Design review of a nanobody against Cas2

The target was the CRISPR-associated endoribonuclease Cas2 from Actinomycetota.

Target sequence: MRTRYLLCYDVRDASRLRRTAKVAETWGYRLQYSIFICDLSAMERAWLERSLREVLDLGADYAVLVDLGPPGRSSAGRITWVSGSARLPAPGEATVV

Starting nanobody, numbered sequentially along the chain: QVQLQQSGGGLVQAGGSLRLSCAASGRTSSIKAAGWFRQAPGKEREFVGGIYRSTGLTTYADSVRGRFTISRDDAKATVYLQMNSLKPEDTAVYYCATYTAVYDGGRRVFEEIWGQGTQVTVSS

Co-folded model of the target and the binder:
């Protein structure tokens, strides 16, 4: 079973930002430069969280996972586009750059 | 269309070492990450460690950090788990899993593929 998360991070160092993005790209679909949709099982979430701790400066950077519930219509309804819009991935869809 | 074959494992005394292997076949170029997981009797499967293909970054659960090391051989499409300083609480069935990107109807999706599991038993 997977849960959809919004991953958002704020990383000011260019090197750490690139490494953080590479981790995020493995698990998620990019919405913005530092914002991803990730569909994760509990074990995959644990792996992602630990990976982020390895690449972030825990004293200077921050990252959050926001629980959007099951992938699909329910999670899409929790996102309101104030300006513009992007296609949200189907359950299990991911983008890798 | 990735298949995984695990090998290694067995019985070892506490303080000993083992090396597990996870050999991939099929469309191995689509693999983005490979992970090791374990399940002790009566417990839920848990993350042990993993490796990202593009960066080589390895990540470990706190319980195994400093004792277990993940490595890979890209020519053999194989990921290894070197387990040192083994403890009785490391006794479990160990699984490898790969995460791939596949196309389904013109869409790109993750696919999770699991190995068959291998028993590791650490005696005191």
């Amino acid at each position: 079973m997977r849960t959809r998360y919004l991953l958002c991070y704020d990383v000011r160092d260019a090197s750490r930002l690139r490494r953080t993005a590479k981790v995020a790209e493995t698990w998620g679909y990019r919405l913005q430069y530092s914002i991803f949709i990730c569909d994760l099982s509990a074990m995959e979430r644990a792996w992602l969280e630990r990976s982020l701790r390895e690449v972030l400066d825990l004293g200077a950077d921050y990252a959050v996972l926001v629980d959007l519930g099951p992938p699909g219509r329910s999670s899409a309804g929790r996102i309101t586009w104030v300006s513009g819009s992007a296609r949200l991935p189907a359950p299990g869809e991911a983008t890798v750059v | 269309q990735v298949q995984l074959q695990q090998s290694g494992g067995g019985l070892v005394q506490a303080g000993g070492s083992l090396r597990l292997s996870c050999a991939a076949s099929g469309r191995t170029s689509s693999i983005k990450a490979a992970g090791w997981f374990r399940q002790a009797p009566g417990k839920e499967r848990e993350f042990v460690g993993g490796i990202y293909r593009s960066t080589g970054l390895t990540t470990y659960a706190d319980s195994v950090r400093g004792r277990f090391t993940i490595s890979r051989d890209d020519a053999k499409a194989t990921v290894y788990l070197q387990m040192n300083s083994l403890k009785p609480e490391d006794t479990a069935v160990y699984y490898c899993a790969t995460y791939t990107a596949v196309y389904d109807g013109g869409r790109r999706v993750f696919e999770e593929i699991w190995g068959q599991g291998t028993q590791v038993t650490v005696s005191s």

All structures and effects on binding described here were computational predictions, not measurements.

Step 1 changed A to S at position 33 in CDR1 and I to L at position 51 in CDR2. A33 rested on target W47, which I51 only grazed. The pair was predicted to be neutral, and the starting design remained the incumbent. Both new residues kept the old contacts, as might be expected of conservative mutations.

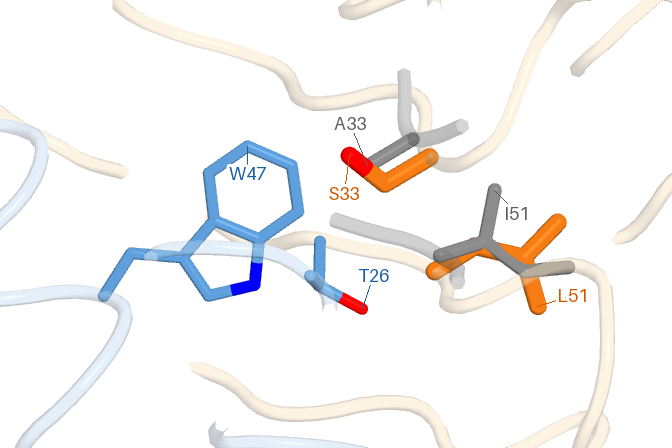
A to S at 33 and I to L at 51 near target T26 and W47, with old side chains gray, new ones orange and target residues blue. These views use one predicted model apiece and draw its polar contacts as dashes; a bond that most other predictions lack is treated as absent in the text.

Step 2 changed G to L at position 35 and Y to H at position 52. G35 skimmed target W47, while Y52 lay against target V23, T26, W27, W47 and S51, hydrogen bonding to the last three. The variant ranked far lower and could not be placed reliably on the target. Leucine may have crowded the site, or histidine may have fallen short of the tyrosine's partners.

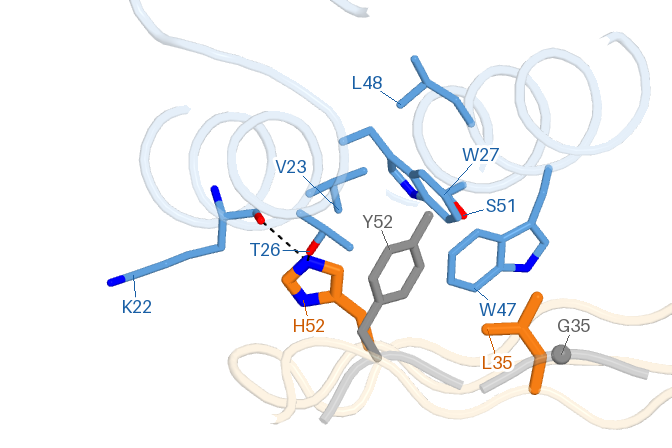
G to L at 35 and Y to H at 52, with target T26, W27, W47 and S51.

Step 3, in CDR3, changed Y to T at position 99 and E to R at position 112. Y99 touched target W27, E44 and W47; E112 formed a salt bridge with target R2 but sat near the like-charged E44. This design scored below the incumbent. R112 paired with target E44 but now faced R2, and T99 hardly reached the tryptophans. Lost packing plausibly outweighed the exchange of charge partners.

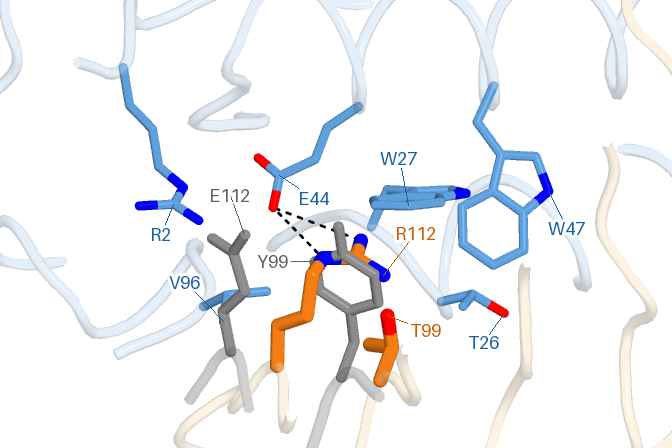
Y to T at 99 and E to R at 112, with target R2, W27, E44 and W47.

Step 4 changed G to H at position 50, which had slight contact with target W47, and L to E at position 57, which leaned on target V55. The result ranked much worse, with no dependable binding pose. A ring may not have fitted in the glycine's place, or the new acid may have been repelled by target E54.

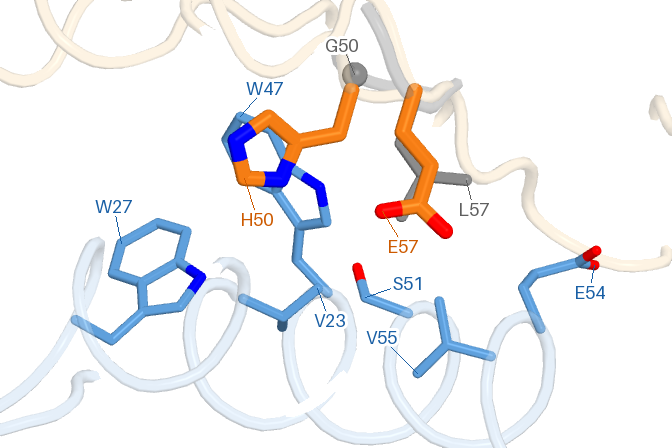
G to H at 50 and L to E at 57, overlaid on the incumbent's pose near target W47, E54 and V55.

Step 5 changed E to K at position 111 and E to S at position 112. E111 had no consistent partner, and E112 lay between target R2 and E44. The mutations were expected to enhance affinity, and this design became the incumbent. S112 hydrogen bonded to target R2, K111 brushed target A94, and binder Y99 gained a hydrogen bond to target E44. A small neutral residue at 112 may have eased repulsion while keeping a polar contact, though K111 could also have contributed.

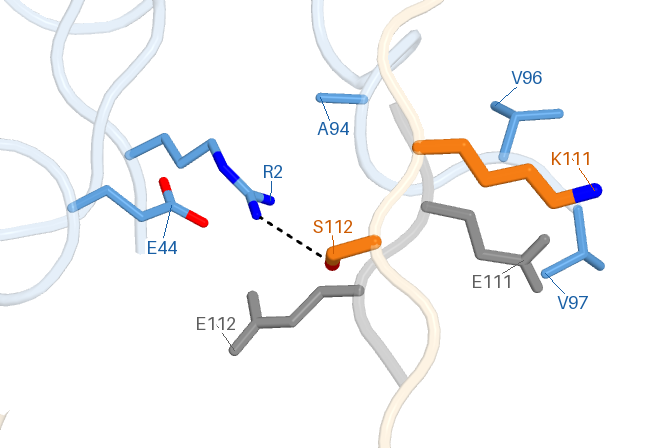
E to K at 111 and E to S at 112, with target R2, E44 and A94.

Step 6 changed only Y to R at position 99, where the tyrosine touched target W27 and W47 and hydrogen bonded to E44. The variant ranked higher and was carried forward. R99 formed a salt bridge with target E44, hydrogen bonded to the T26 backbone and lay along T26, W27 and W47. Arginine probably suited this acidic, aromatic patch by supplying both charge and a long packing surface, even though binder Y52 lost some tryptophan contacts.

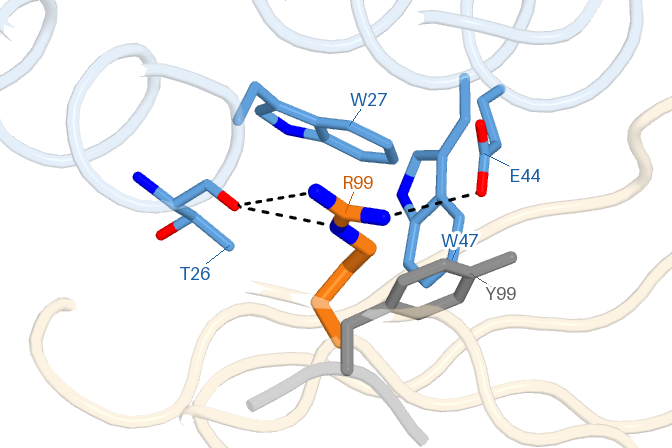
Y to R at 99, with target T26, W27, E44 and W47.

Step 7 changed A to L at position 33, against target W47, and F to S at position 110, against target T26. Together they were predicted to be strongly deleterious. L33 extended to target T26 and W27, S110 made only glancing contacts, and binder T59 and R99 lost hydrogen bonds. Added bulk at 33 may have shifted the interface while serine left a gap.

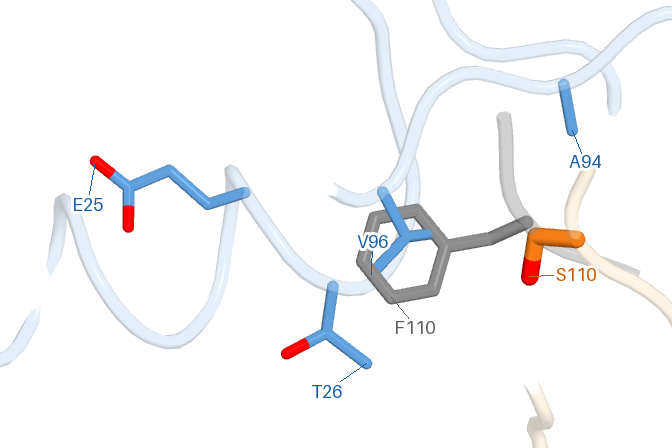
F to S at 110, with target E25, T26, A94 and V96.

Step 8 changed Y to K at position 52 and R to G at position 107. Y52 touched target V23 and T26 and hydrogen bonded to W27 and S51; R107 contacted target Y29 and the R87 to P89 stretch. The design scored far below the incumbent, and its pose was uncertain. Removing two well-connected side chains at once was the likely cause.

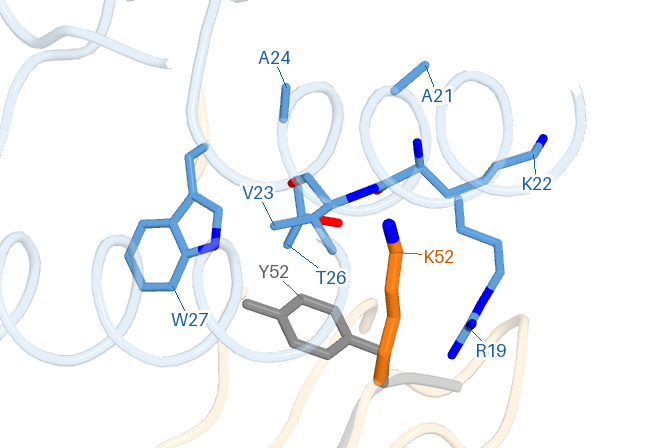
Y to K at 52, overlaid on the incumbent's pose near target V23, T26 and W27.

Step 9 changed T to N at position 58 and A to V at position 97, residues at the fringes of target E54 and W47, respectively. The ranking was essentially unchanged, so the incumbent stayed. V97 made fuller contact with target W47, but binder T59 lost its hydrogen bonds, and the effects may have cancelled.

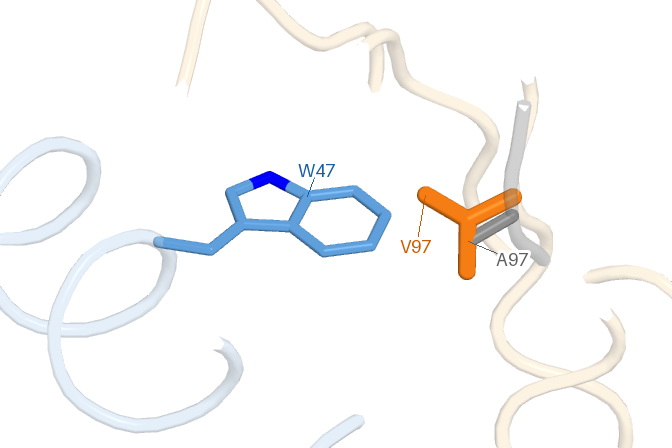
A to V at 97, beside target W47.

Step 10 changed T to G at position 100, which had no lasting target contact, and F to L at position 110, which rested on target T26. The pair was predicted to be beneficial and gave a new incumbent. L110 nestled among target T26, W27, G28 and A94 and made a backbone hydrogen bond with G92, while binder R108 bonded to the backbone of target A94 and T95. G100 still had no steady partner. Leucine's shape, glycine's flexibility or both may have let CDR3 settle along the target's C-terminal tail.

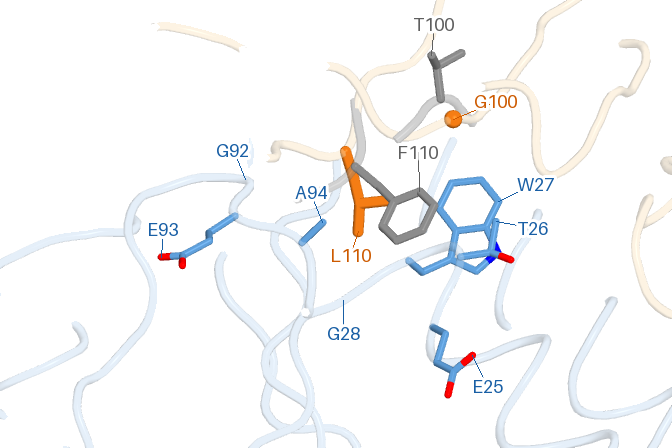
T to G at 100 and F to L at 110, with target T26, W27, G28, G92 and A94.

Step 11 changed A to L at position 34, which barely reached target W47, and R to M at position 99. R99 was paired with target E44 and bonded to the backbone of T26 and W27. A large reduction in affinity was expected. M99 still touched target W27 and E44 but could supply neither the charge nor those hydrogen bonds, a likely cost. L34 added no contact.

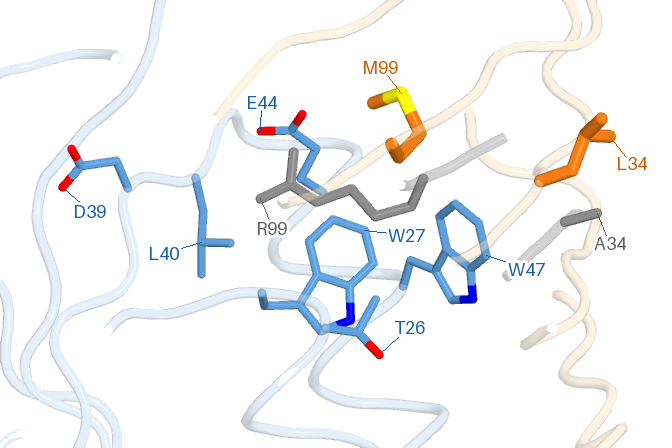
A to L at 34 and R to M at 99, with target T26, W27, E44 and W47.

Step 12 changed R to F at position 99 and R to W at position 107, where the arginines formed salt bridges with target E44 and E93, respectively. The variant ranked far worse. F99 lay against target W27, E44 and W47, and W107 against target R87, L88 and P89. Aromatic packing apparently did not make up for the lost charge pairs.

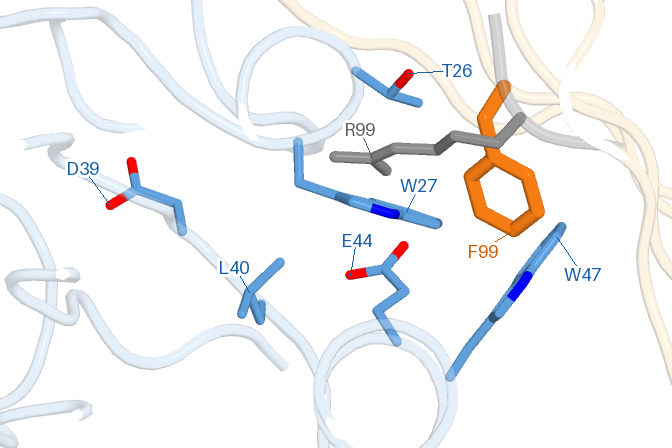
R to F at 99, with target T26, W27, E44 and W47.

Step 13 changed A to K at position 97, at the edge of target W47, and L to F at position 110, beside target T26, W27, G28 and A94. It ranked lower. F110 kept that packing and added target Y29, so its contacts offered no clear explanation. K97 paired with target E44 but approached R2, perhaps concentrating too much positive charge near binder R99.

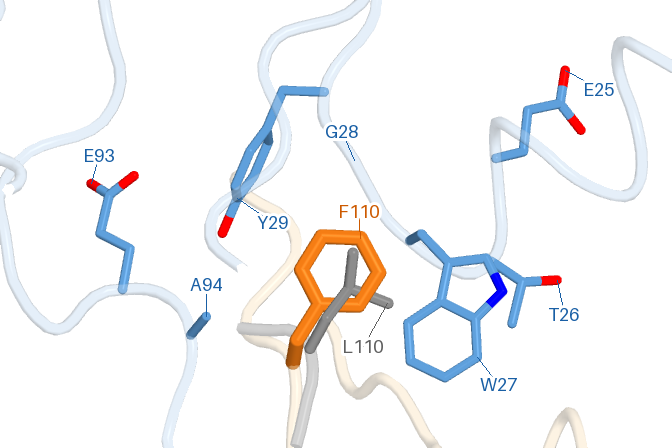
L to F at 110, with target T26, W27, G28, Y29 and A94.

Step 14 changed V to H at position 109, which touched target G92, and L to K at position 110, between the target's W27 region and its tail. The prediction was deleterious. K110 hydrogen bonded to the backbone of target E25 but lost W27 and G28, and H109 sat only loosely against the tail. Poorer nonpolar packing was a plausible reason.

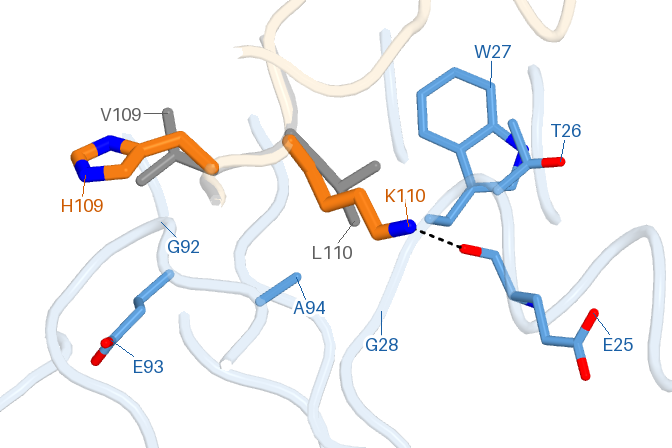
V to H at 109 and L to K at 110, with target E25, W27, G28 and G92.

Step 15 changed only L to R at position 57, which now leaned on target E54. The design scored below the incumbent. R57 formed a salt bridge with target E54 but came close to target R19, while binder R65 and T59 lost their bonds to that glutamate. The new arginine seemed to displace existing partners while adding repulsion.

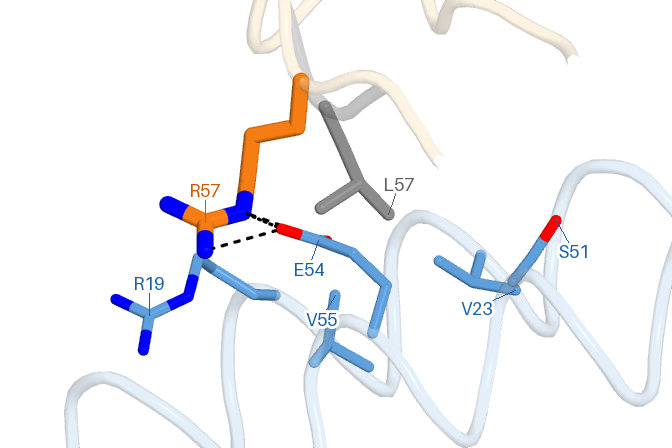
L to R at 57, with target R19, E54 and V55.

Step 16 changed R to K at position 107, the partner of target E93, and L to R at position 110, next to target T26, W27, G28 and A94. This was expected to reduce affinity. K107 held no stable contact, and R110 only bonded to the backbone of target E25. Keeping the charge at 107 and offering a hydrogen bond at 110 apparently could not replace the original fit.

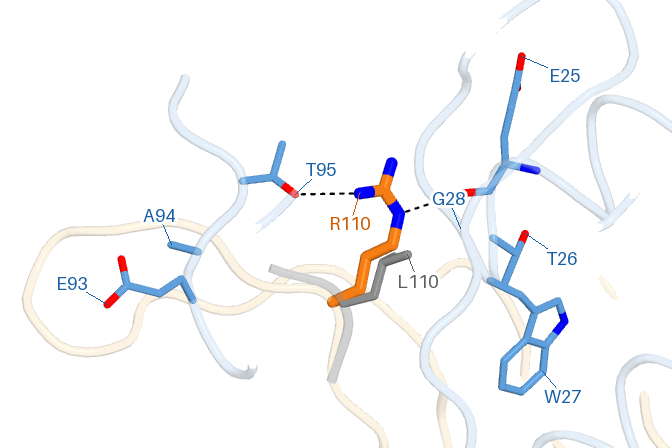
L to R at 110, with target E25, T26, W27 and A94.

Step 17 changed Y to Q at position 52 and S to Y at position 112. Y52 hydrogen bonded to target W27 and S51, and S112 to target E44. The variant ranked much lower. Q52 bonded instead to target T26 and the K22 backbone, and Y112 pressed on target E44 and W47. Losing the ring at 52, adding bulk at 112 or both could have been responsible.

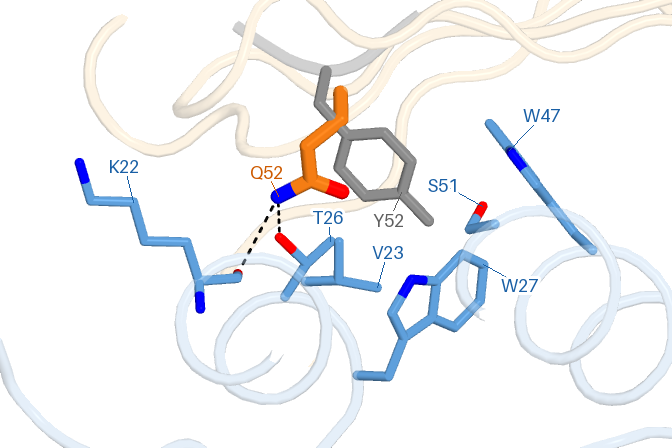
Y to Q at 52, with target K22, T26, W27 and S51.

Step 18 changed only T to D at position 59. The threonine touched target R50, S51 and E54, hydrogen bonding to the R50 backbone and to E54. The mutation was predicted to be highly deleterious. D59 gained a salt bridge with target R50 but lost both hydrogen bonds and placed a negative charge beside target E54, which probably outweighed the gain.

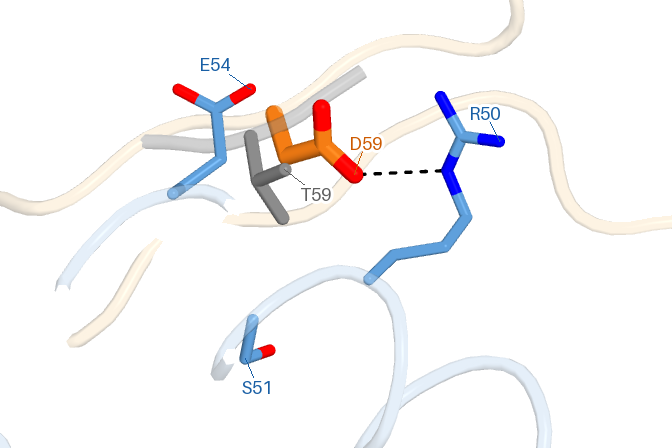
T to D at 59, with target R50, S51 and E54.

The best design came from step 10 and ranked far higher than the start, with a confidently predicted interface. It carried Y to R at 99, T to G at 100, F to L at 110, E to K at 111 and E to S at 112, all in CDR3.

Final sequence: QVQLQQSGGGLVQAGGSLRLSCAASGRTSSIKAAGWFRQAPGKEREFVGGIYRSTGLTTYADSVRGRFTISRDDAKATVYLQMNSLKPEDTAVYYCATRGAVYDGGRRVLKSIWGQGTQVTVSS

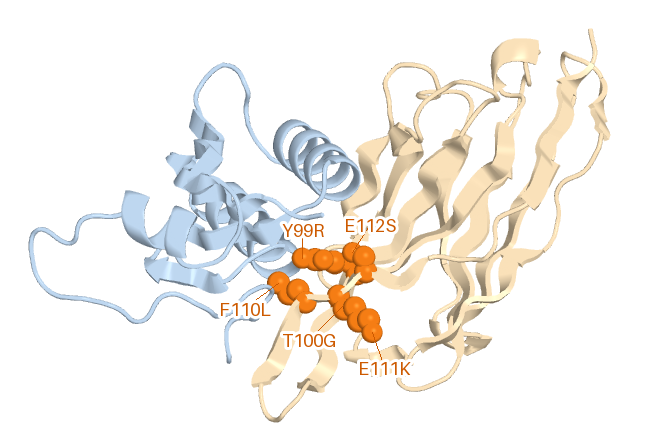
The final complex, with the target pale blue, the binder pale orange and the mutated side chains as orange spheres.

Overall, the predictions favored arginine at binder position 99, pairing with target E44 and packing on T26 and W27; this was the only gain traced to a single mutation. They also favored neutral residues around target E54, with threonine at 59 and leucine at 57. Evidence from paired mutations supported tyrosine at 52, leucine at 110, a small polar residue at 112 and arginine at 107 for target E93, with CDR3 backbone bonds along the target's tail. Binder framework residues F37, R45, F47 and W114 covered the target's M43 and W47 patch, and binder D62 and R65 paired with target R50 and E54, but none was varied.

The predictions argued against bulky residues at binder positions 33 to 35 and 50, and against polar or charged ones at 110, though these were tested only in pairs. They also disfavored adding charges where the target held opposite charges close together, as at R2 and E44, R19 and E54, or R50 and E54. A new salt bridge there often came with a repulsion or displaced an existing bond.